Computed Substitution Trials for a Minibinder Against Bacterial RsmJ

The target is ribosomal RNA small subunit methyltransferase J (RsmJ) from bacteria, an enzyme that methylates the RNA of the small ribosomal subunit. The sequence shown may be one domain of it. The binder is a 78-residue helical minibinder. All structures and outcomes here are computed: each effect is a structure prediction model's scoring of the interface, and no experiment has confirmed any of them.

Target sequence: MPTFLSHRPLPVPGASRPGAPTLAVSATGDGSEKADAEELARGLALPVMTTETDFDLLLVVTPERLELRDNRDPRLGPVWVDFSHFDLRPYSAHLSRRQPLARALGKKAQAVVDATAGYCQDALLFALMGYHTTAIERSPVVMALARDGLQRLAARAGIALEKHLHLVEGDARLLLTSLKPPPEVIYLDPMFPPKRKKSAAVKKEMRLLRELVGDDPDARELLEISRRVALDRVVVKRPDDAVPLAPDPSMSIAGKLVRYDVYLTRR
Starting binder: MSDKTPEELAEELFQEYLDYLETPSPNLARLLIMLELMMLWTEEDLEEYFKADDITPEEQAVMRIAVRRIVEYKARQQ

The two are predicted to dock like this:
Amino acid sequence: MPTFLSHRPLPVPGASRPGAPTLAVSATGDGSEKADAEELARGLALPVMTTETDFDLLLVVTPERLELRDNRDPRLGPVWVDFSHFDLRPYSAHLSRRQPLARALGKKAQAVVDATAGYCQDALLFALMGYHTTAIERSPVVMALARDGLQRLAARAGIALEKHLHLVEGDARLLLTSLKPPPEVIYLDPMFPPKRKKSAAVKKEMRLLRELVGDDPDARELLEISRRVALDRVVVKRPDDAVPLAPDPSMSIAGKLVRYDVYLTRR
Amino acid sequence: MSDKTPEELAEELFQEYLDYLETPSPNLARLLIMLELMMLWTEEDLEEYFKADDITPEEQAVMRIAVRRIVEYKARQQ
């Protein structure tokens, strides 16, 4: 009698809701990619695709990068975290501490906790501007994509980025209260619907991020926890015309199409 | 205040870099990431950085020597 081995589709890790997409890991190439995919799949508790697949999404280890592919719409290309376009010259828009984002953190800031890191685009900016940065992301799949992009940037640039940007997987509502020492500055960028026309690629990236993370109805709860924990301030990124996440921020700093609401806390 | 030569100060800065790699600390994060980014910059970029951050000629000399030591260190690690 044959033993049933099931390759049943599994939901995206951390997405505990009806209709969450299914996900498997696969590899391309003829080097170490298959072994790397098997290790990644074990760490994420996901199946490895061996033959035909009935999975909505594929996390694909390639010779160049880790990609997320959407089998539901083959016309759309893969998504990956790509920092190769970052301008690493001094005082570029990415490295200047005169930019609104850095002004929101405060003159004395030396460290930042990004409690909603996502693909780590803002966390990378903090690290490159010279903040000791901790990036918290609850989705293991989003974290894997971000780690791959960060590792590729660090390798090509020859910098020890992991010494400046520390990735922590988990629920920020729980992790923030256990960090030692307590965070001085906490940064929040809760997801919002896009307000501007975006390319098809950007729209896909944002949609897939939402599917991997799920809805986040707890943004106000996270802000309240952050305000109790932070020794200096909590900075919240908002669309420039949005109502503040909590009333009466201590100050607001305008950026291009965004606003940073600052909630000063007691020391 | 310091009687040390630029070479001596640069060796101390390089040692701080190695210590940072072992135990990162928030108070040194900016200095050390800037030292690593300097490896990527052209002379034009360096002059822009030094001017914008008001880095004195003495500090510039120390940092340039330290970056050279970091480059040599990384080459040996490969």

The target site mixes loops, helix ends and strand residues. Its nonpolar parts include Leu88, Pro90, Leu95, Leu128 and Ile159. Arg97, Arg98 and Lys163 bring positive charge, and His132 and His164 add polar rings. The binder lays helix 2 across the middle, with helices 1, 3 and 4 contributing at the edges. Each trial applies its substitutions together to the current lead, which at first is the starting binder.

Trial 1. The substitutions are P26H, E36Q, M39T and E48L. Together they underperform the current lead in silico by a wide margin, and none is kept. In helix 2, Pro26 packs on target Gln110, Ala111 and His132; His26 gives up Gln110 but hydrogen-bonds to His132. Gln36 keeps Glu36's hydrogen bond to the Ala160 backbone and adds one to His164, while losing some packing. Thr39 loses a marginal contact with Gly158, and Leu48 in helix 3 now packs on Tyr91. With so much preserved, the contacts do not explain the size of the drop.

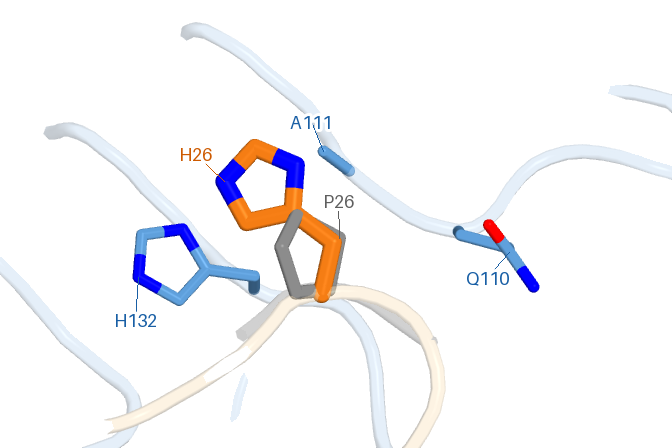
Close-up of P26H with target Gln110, Ala111 and His132; the old side chain is gray, the new one orange and the target residues blue. These views use one predicted model apiece and draw its polar contacts as dashes; the description keeps to bonds found in a majority of the models.

Trial 2. A29H, L32H, I33P and Y49F are introduced. The set is expected to hurt badly, so the lead is unchanged. Ala29 and Ile33 in helix 2 pack on His132 and His164, and Tyr49 in helix 3 packs on Pro90; with the changes, the model no longer places the binder reliably. A likely contributor is Pro33, since proline within a helix tends to disrupt it.

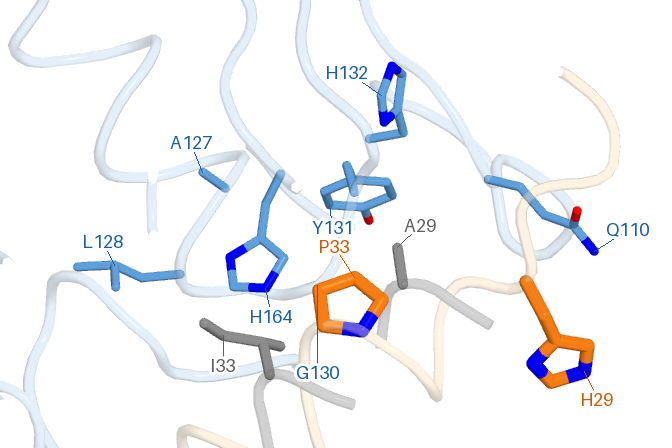
Close-up of I33P and A29H, with target residues including Leu128, His132 and His164.

Trial 3. This trial tests L21Q, A29M, Y49M and K74I. It falls far short of the current lead in silico, and the substitutions are dropped. Lys74 in helix 4 hydrogen-bonds to the backbone of Gly158, and Leu21 in helix 1 bonds to Lys163 through its own backbone. No dependable pose remains for the variant. Isoleucine's side chain cannot hydrogen-bond, which may cost the Gly158 contact.

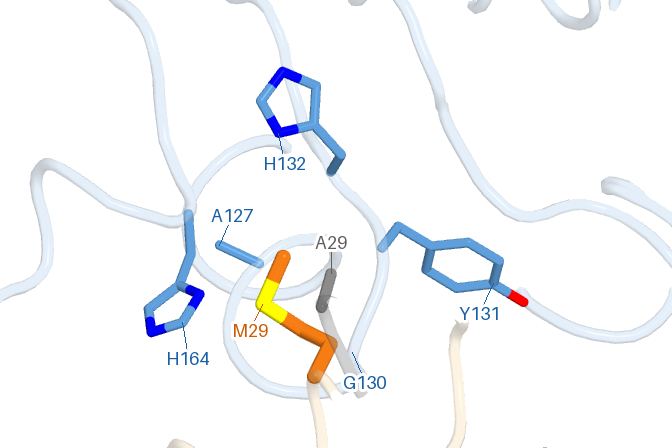
Close-up of A29M, with target residues including Gly130, His132 and His164.

Trial 4. Here the changes are L21I, N27L, I33F and D45V. A large predicted loss follows, and the lead stays as it was. Ile33 packs on His164, Asp45 in helix 3 packs on Pro90, and Asn27 only grazes Gln110. The predicted placement becomes unreliable. Phenylalanine is bulkier than isoleucine and may crowd the surface around His164.

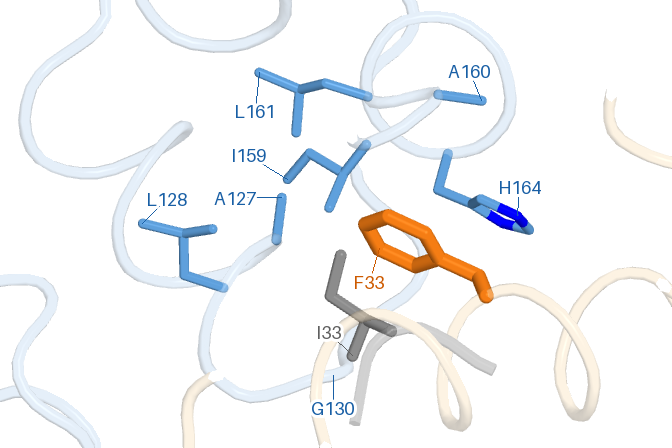
Close-up of I33F, with target residues including Leu128, Ile159 and His164.

Trial 5. L21K, S25L, P26L and D45E go in together. In silico they underperform heavily, and none is carried forward. Ser25, in the loop before helix 2, makes only slight contact with His132, whereas Pro26 packs on Gln110, Ala111 and His132. The model cannot settle on a pose for the variant. Lys21 brings positive charge near the target's Lys163, a possible source of repulsion.

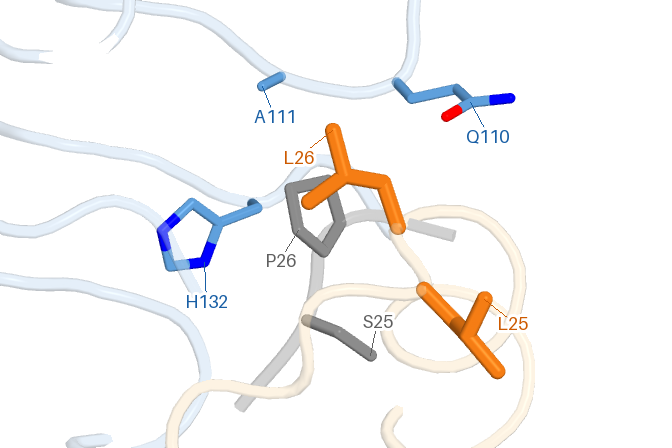
Close-up of P26L and S25L with target Gln110, Ala111 and His132.

Trial 6. The substitutions are L21Y, P24F, A29I and R30G. They are expected to hurt strongly, and the lead remains in place. In the lead, Pro24 packs on Lys163 from the loop, while Arg30 in helix 2 packs on Arg97 and Gly130 and hydrogen-bonds to the Met129 backbone. The variant has no trustworthy pose. Glycine has no side chain with which to replace Arg30's packing, which may be part of the problem.

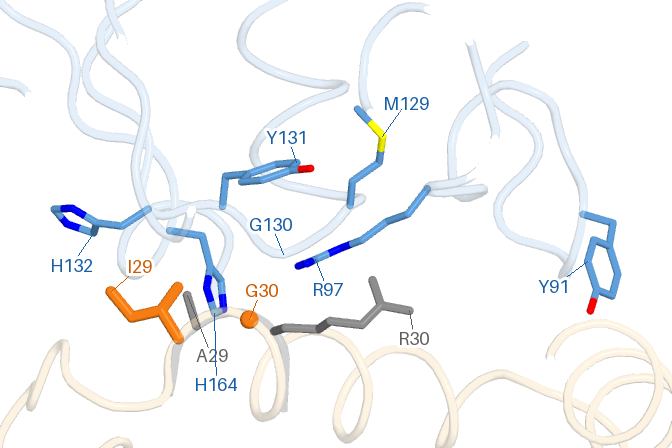
Close-up of A29I and R30G, with target residues including Arg97, Met129, Gly130 and His132.

Trial 7. L21F, A29K, R30D and K74Y are combined. The result is again far below the lead in silico, and all four are discarded. The contacts at stake are Ala29 on His132, Arg30 on Arg97 and Gly130, and Lys74 with the Gly158 backbone; none can be read with confidence in the variant. Aspartate's charge is opposite to Arg97's, but its side chain is much shorter than arginine's and may not restore the packing.

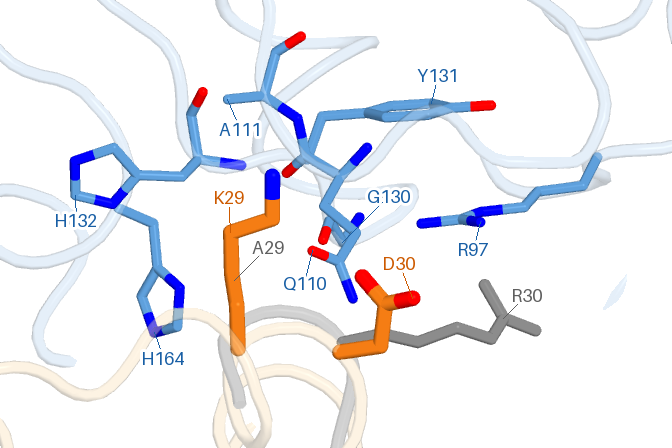
Close-up of R30D and A29K, the variant laid onto the earlier design's pose, with target residues including Arg97, Gly130 and His132.

Trial 8. The set is L21V, P24V, Y49L and D53E. It underperforms by a large margin, leaving the lead untouched. The binder shifts on the target. Glu53 in helix 3 trades Asp53's hydrogen bond to Tyr91 for bonds to Ser96 and the Arg97 backbone, and Leu49 keeps only a faint contact near Pro90. Glu11 forms a salt bridge with Lys163, but Tyr20 loses its hydrogen bonds to His164 and the Lys163 backbone. The new polar contacts apparently do not compensate for those lost.

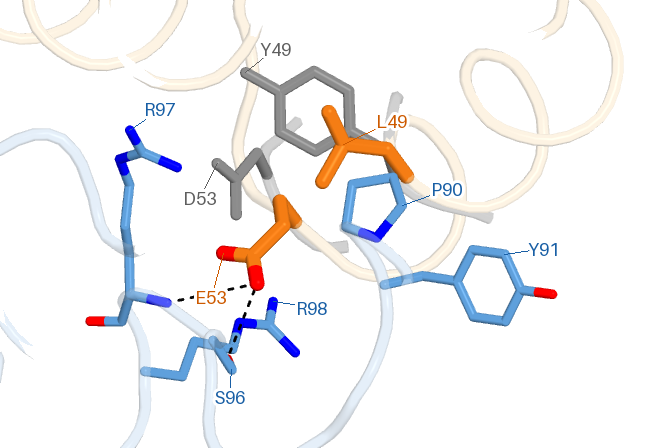
Close-up of D53E and Y49L, the old binder laid onto the new pose, with target residues including Pro90, Tyr91, Ser96 and Arg97.

Trial 9. F14Y, N27S, R30Y and M34R are applied. This set outperforms the lead in silico by a clear margin; all four are carried forward and define the new current lead. Tyr30 keeps the packing on Arg97 and Gly130 and the backbone bond to Gly130, though it gives up the side-chain bond to Met129. Arg34, also in helix 2, hydrogen-bonds to the backbones of Leu95 and Leu128, where Met34 made only slight contact. Position 14 has no steady contact before or after, and Ser27 still only brushes Gln110. Removing Arg30's positive charge from beside Arg97 probably helps.

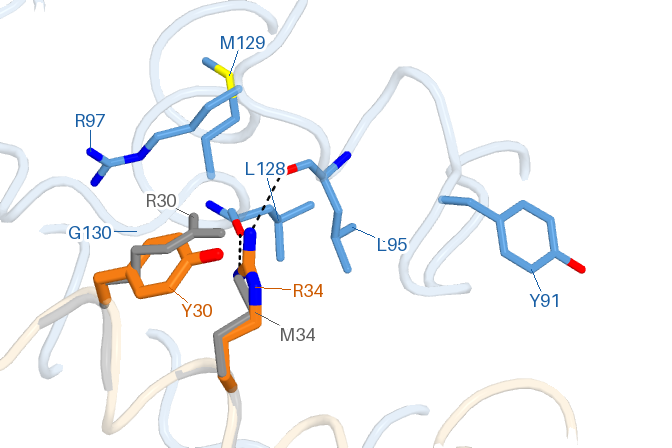
Close-up of R30Y and M34R, with target residues including Leu95, Arg97, Leu128 and Gly130.

Trial 10. S25N, A29S, E36D and D45E are tried on the new lead. They are expected to hurt severely, and the lead holds. Glu36 in helix 2 packs on Ile159 and Ala160 and hydrogen-bonds to the Ala160 backbone; the variant's pose is too uncertain to show what replaces this. Aspartate is shorter than glutamate and may not reach as well.

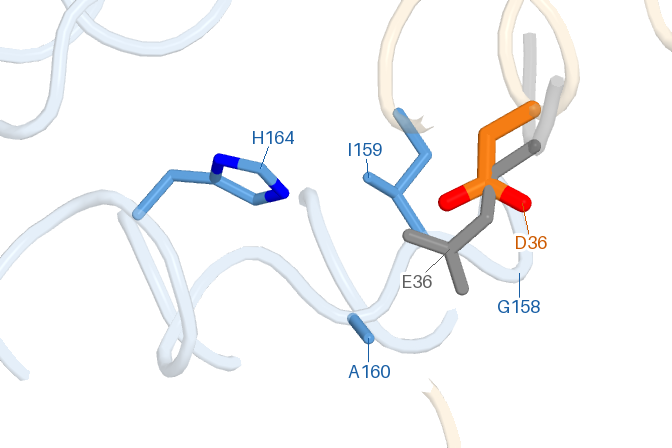
Close-up of E36D with target Gly158, Ile159, Ala160 and His164.

Trial 11. Y20I, I33L, M39D and K74R are introduced. Performance in silico drops sharply, and no substitution is retained. Tyr20 in helix 1 packs on Lys163 and His164 and hydrogen-bonds to His164 and the Lys163 backbone. The variant lacks a reliable pose. Isoleucine cannot supply those side-chain hydrogen bonds, a plausible part of the loss.

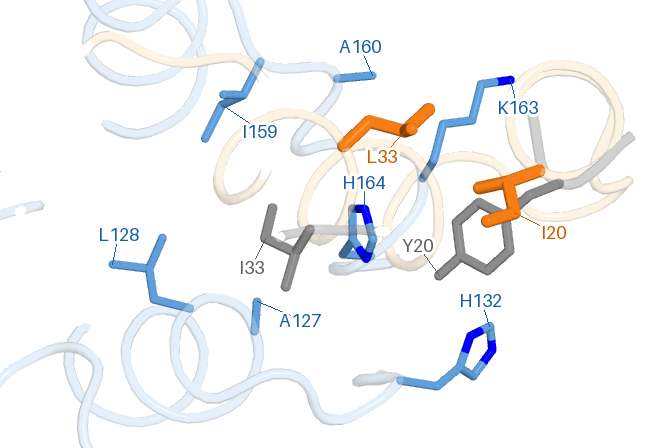
Close-up of I33L and Y20I, the variant laid onto the earlier design's pose, with target residues including Ile159, Lys163 and His164.

Trial 12. The changes are L32M, I33L, L40K and A52E. The set is expected to help, by a clear margin, and all four join the current lead. Leu33 packs on Leu128 and Ile159 as well as His164. Glu52 in helix 3 packs on Tyr91 and forms a salt bridge with Arg98, which Ala52 only grazed. Lys40 keeps Ala157 but loses Leu88, and Met32 still makes only slight contact with His164. Glutamate's charge, opposite to Arg98's, probably contributes.

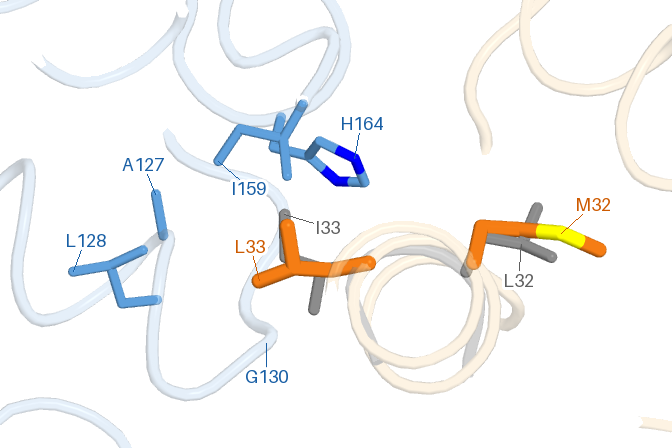
Close-up of I33L and L32M, with target residues including Leu128, Ile159 and His164.

Trial 13. S25D, Y30R, M39K and E52A are combined. The set underperforms in silico, clearly but less drastically than the earlier failures, and the lead is kept. Arg30 regains the Met129 backbone bond but again sits near Arg97. Ala52 still packs on Tyr91 without the Arg98 salt bridge. Asp25 and Lys39 lose their predecessors' faint contacts. Less favorable charge pairing is the likeliest explanation.

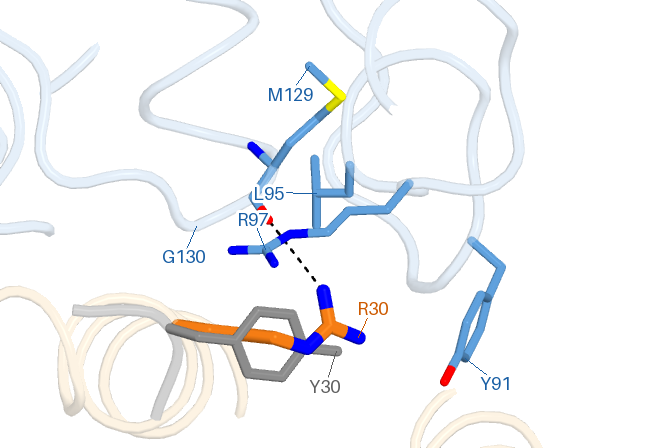
Close-up of Y30R, with target residues including Arg97, Met129 and Gly130.

Trial 14. P26S, L37H, E48M and Y49W are applied. A large predicted loss results, and none is adopted. Ser26 loses Ala111, Trp49 loses Pro90, and His37 leaves Leu95 and Ile159 for Pro90. Met48 gains packing on Tyr91, but Arg34's bonds to the Leu95 and Leu128 backbones disappear. Histidine is more polar than leucine and probably suits that nonpolar patch less well.

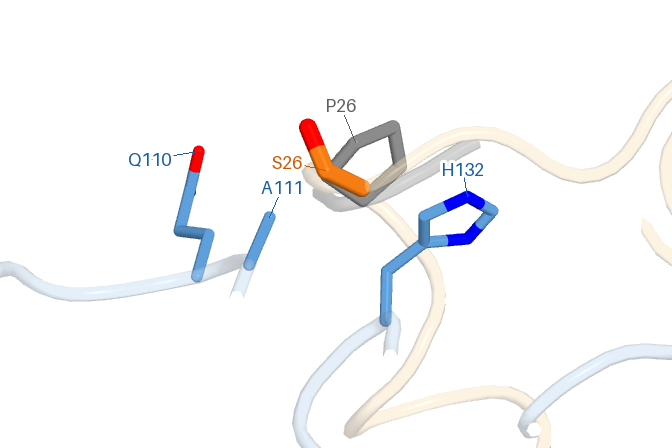
Close-up of P26S with target Gln110, Ala111 and His132.

The overall best is the lead set in trial 12, carrying F14Y, N27S, R30Y, L32M, I33L, M34R, L40K and A52E. It is predicted to be far better than the starting binder, with a confidently modelled interface.

Final binder: MSDKTPEELAEELYQEYLDYLETPSPSLAYLMLRLELMMKWTEEDLEEYFKEDDITPEEQAVMRIAVRRIVEYKARQQ

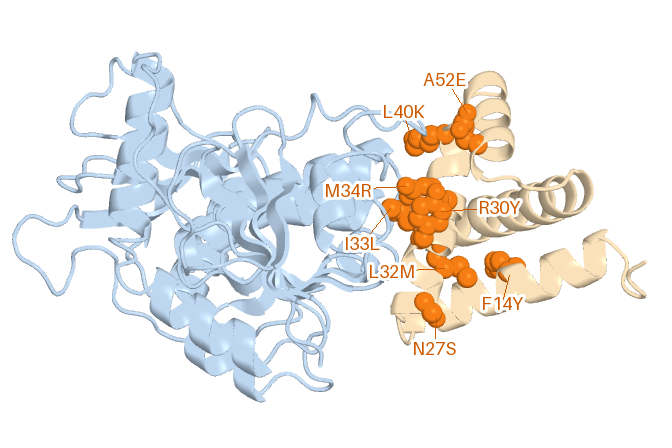
The whole final complex, target pale blue and binder pale orange, with the side chains that differ from the start as orange spheres.

What this target wants, as far as the predictions go, is a helix 2 that combines nonpolar packing with well-placed polar groups. They favor leucine at 33 and 37 against Leu128, Ile159 and Leu95, and glutamate at 36 for the Ala160 backbone. Arginine at 34 reaches the Leu95 and Leu128 backbones, though no other replacement was tested there. At 30, an uncharged aromatic beside Arg97 looks better than arginine, glycine or aspartate. At 52, an acid facing Arg98 is favored over alanine. Around these, the predictions favor keeping Tyr20 for His164 and the Lys163 backbone, Pro26 and small Ala29 near His132, Asp45 and Tyr49 against Pro90, and Lys74 for the Gly158 backbone. Every replacement tried at 26, 29, 45, 49 and 74 came in a losing set. So did every one at Leu21, although its contact runs through the backbone and the reason is unclear. Best avoided are extra positive charge near Arg97, proline within helix 2, and the loss of Tyr20's hydrogen bonds. Because substitutions were always tested in groups, these remain inferences about single positions, not isolated effects.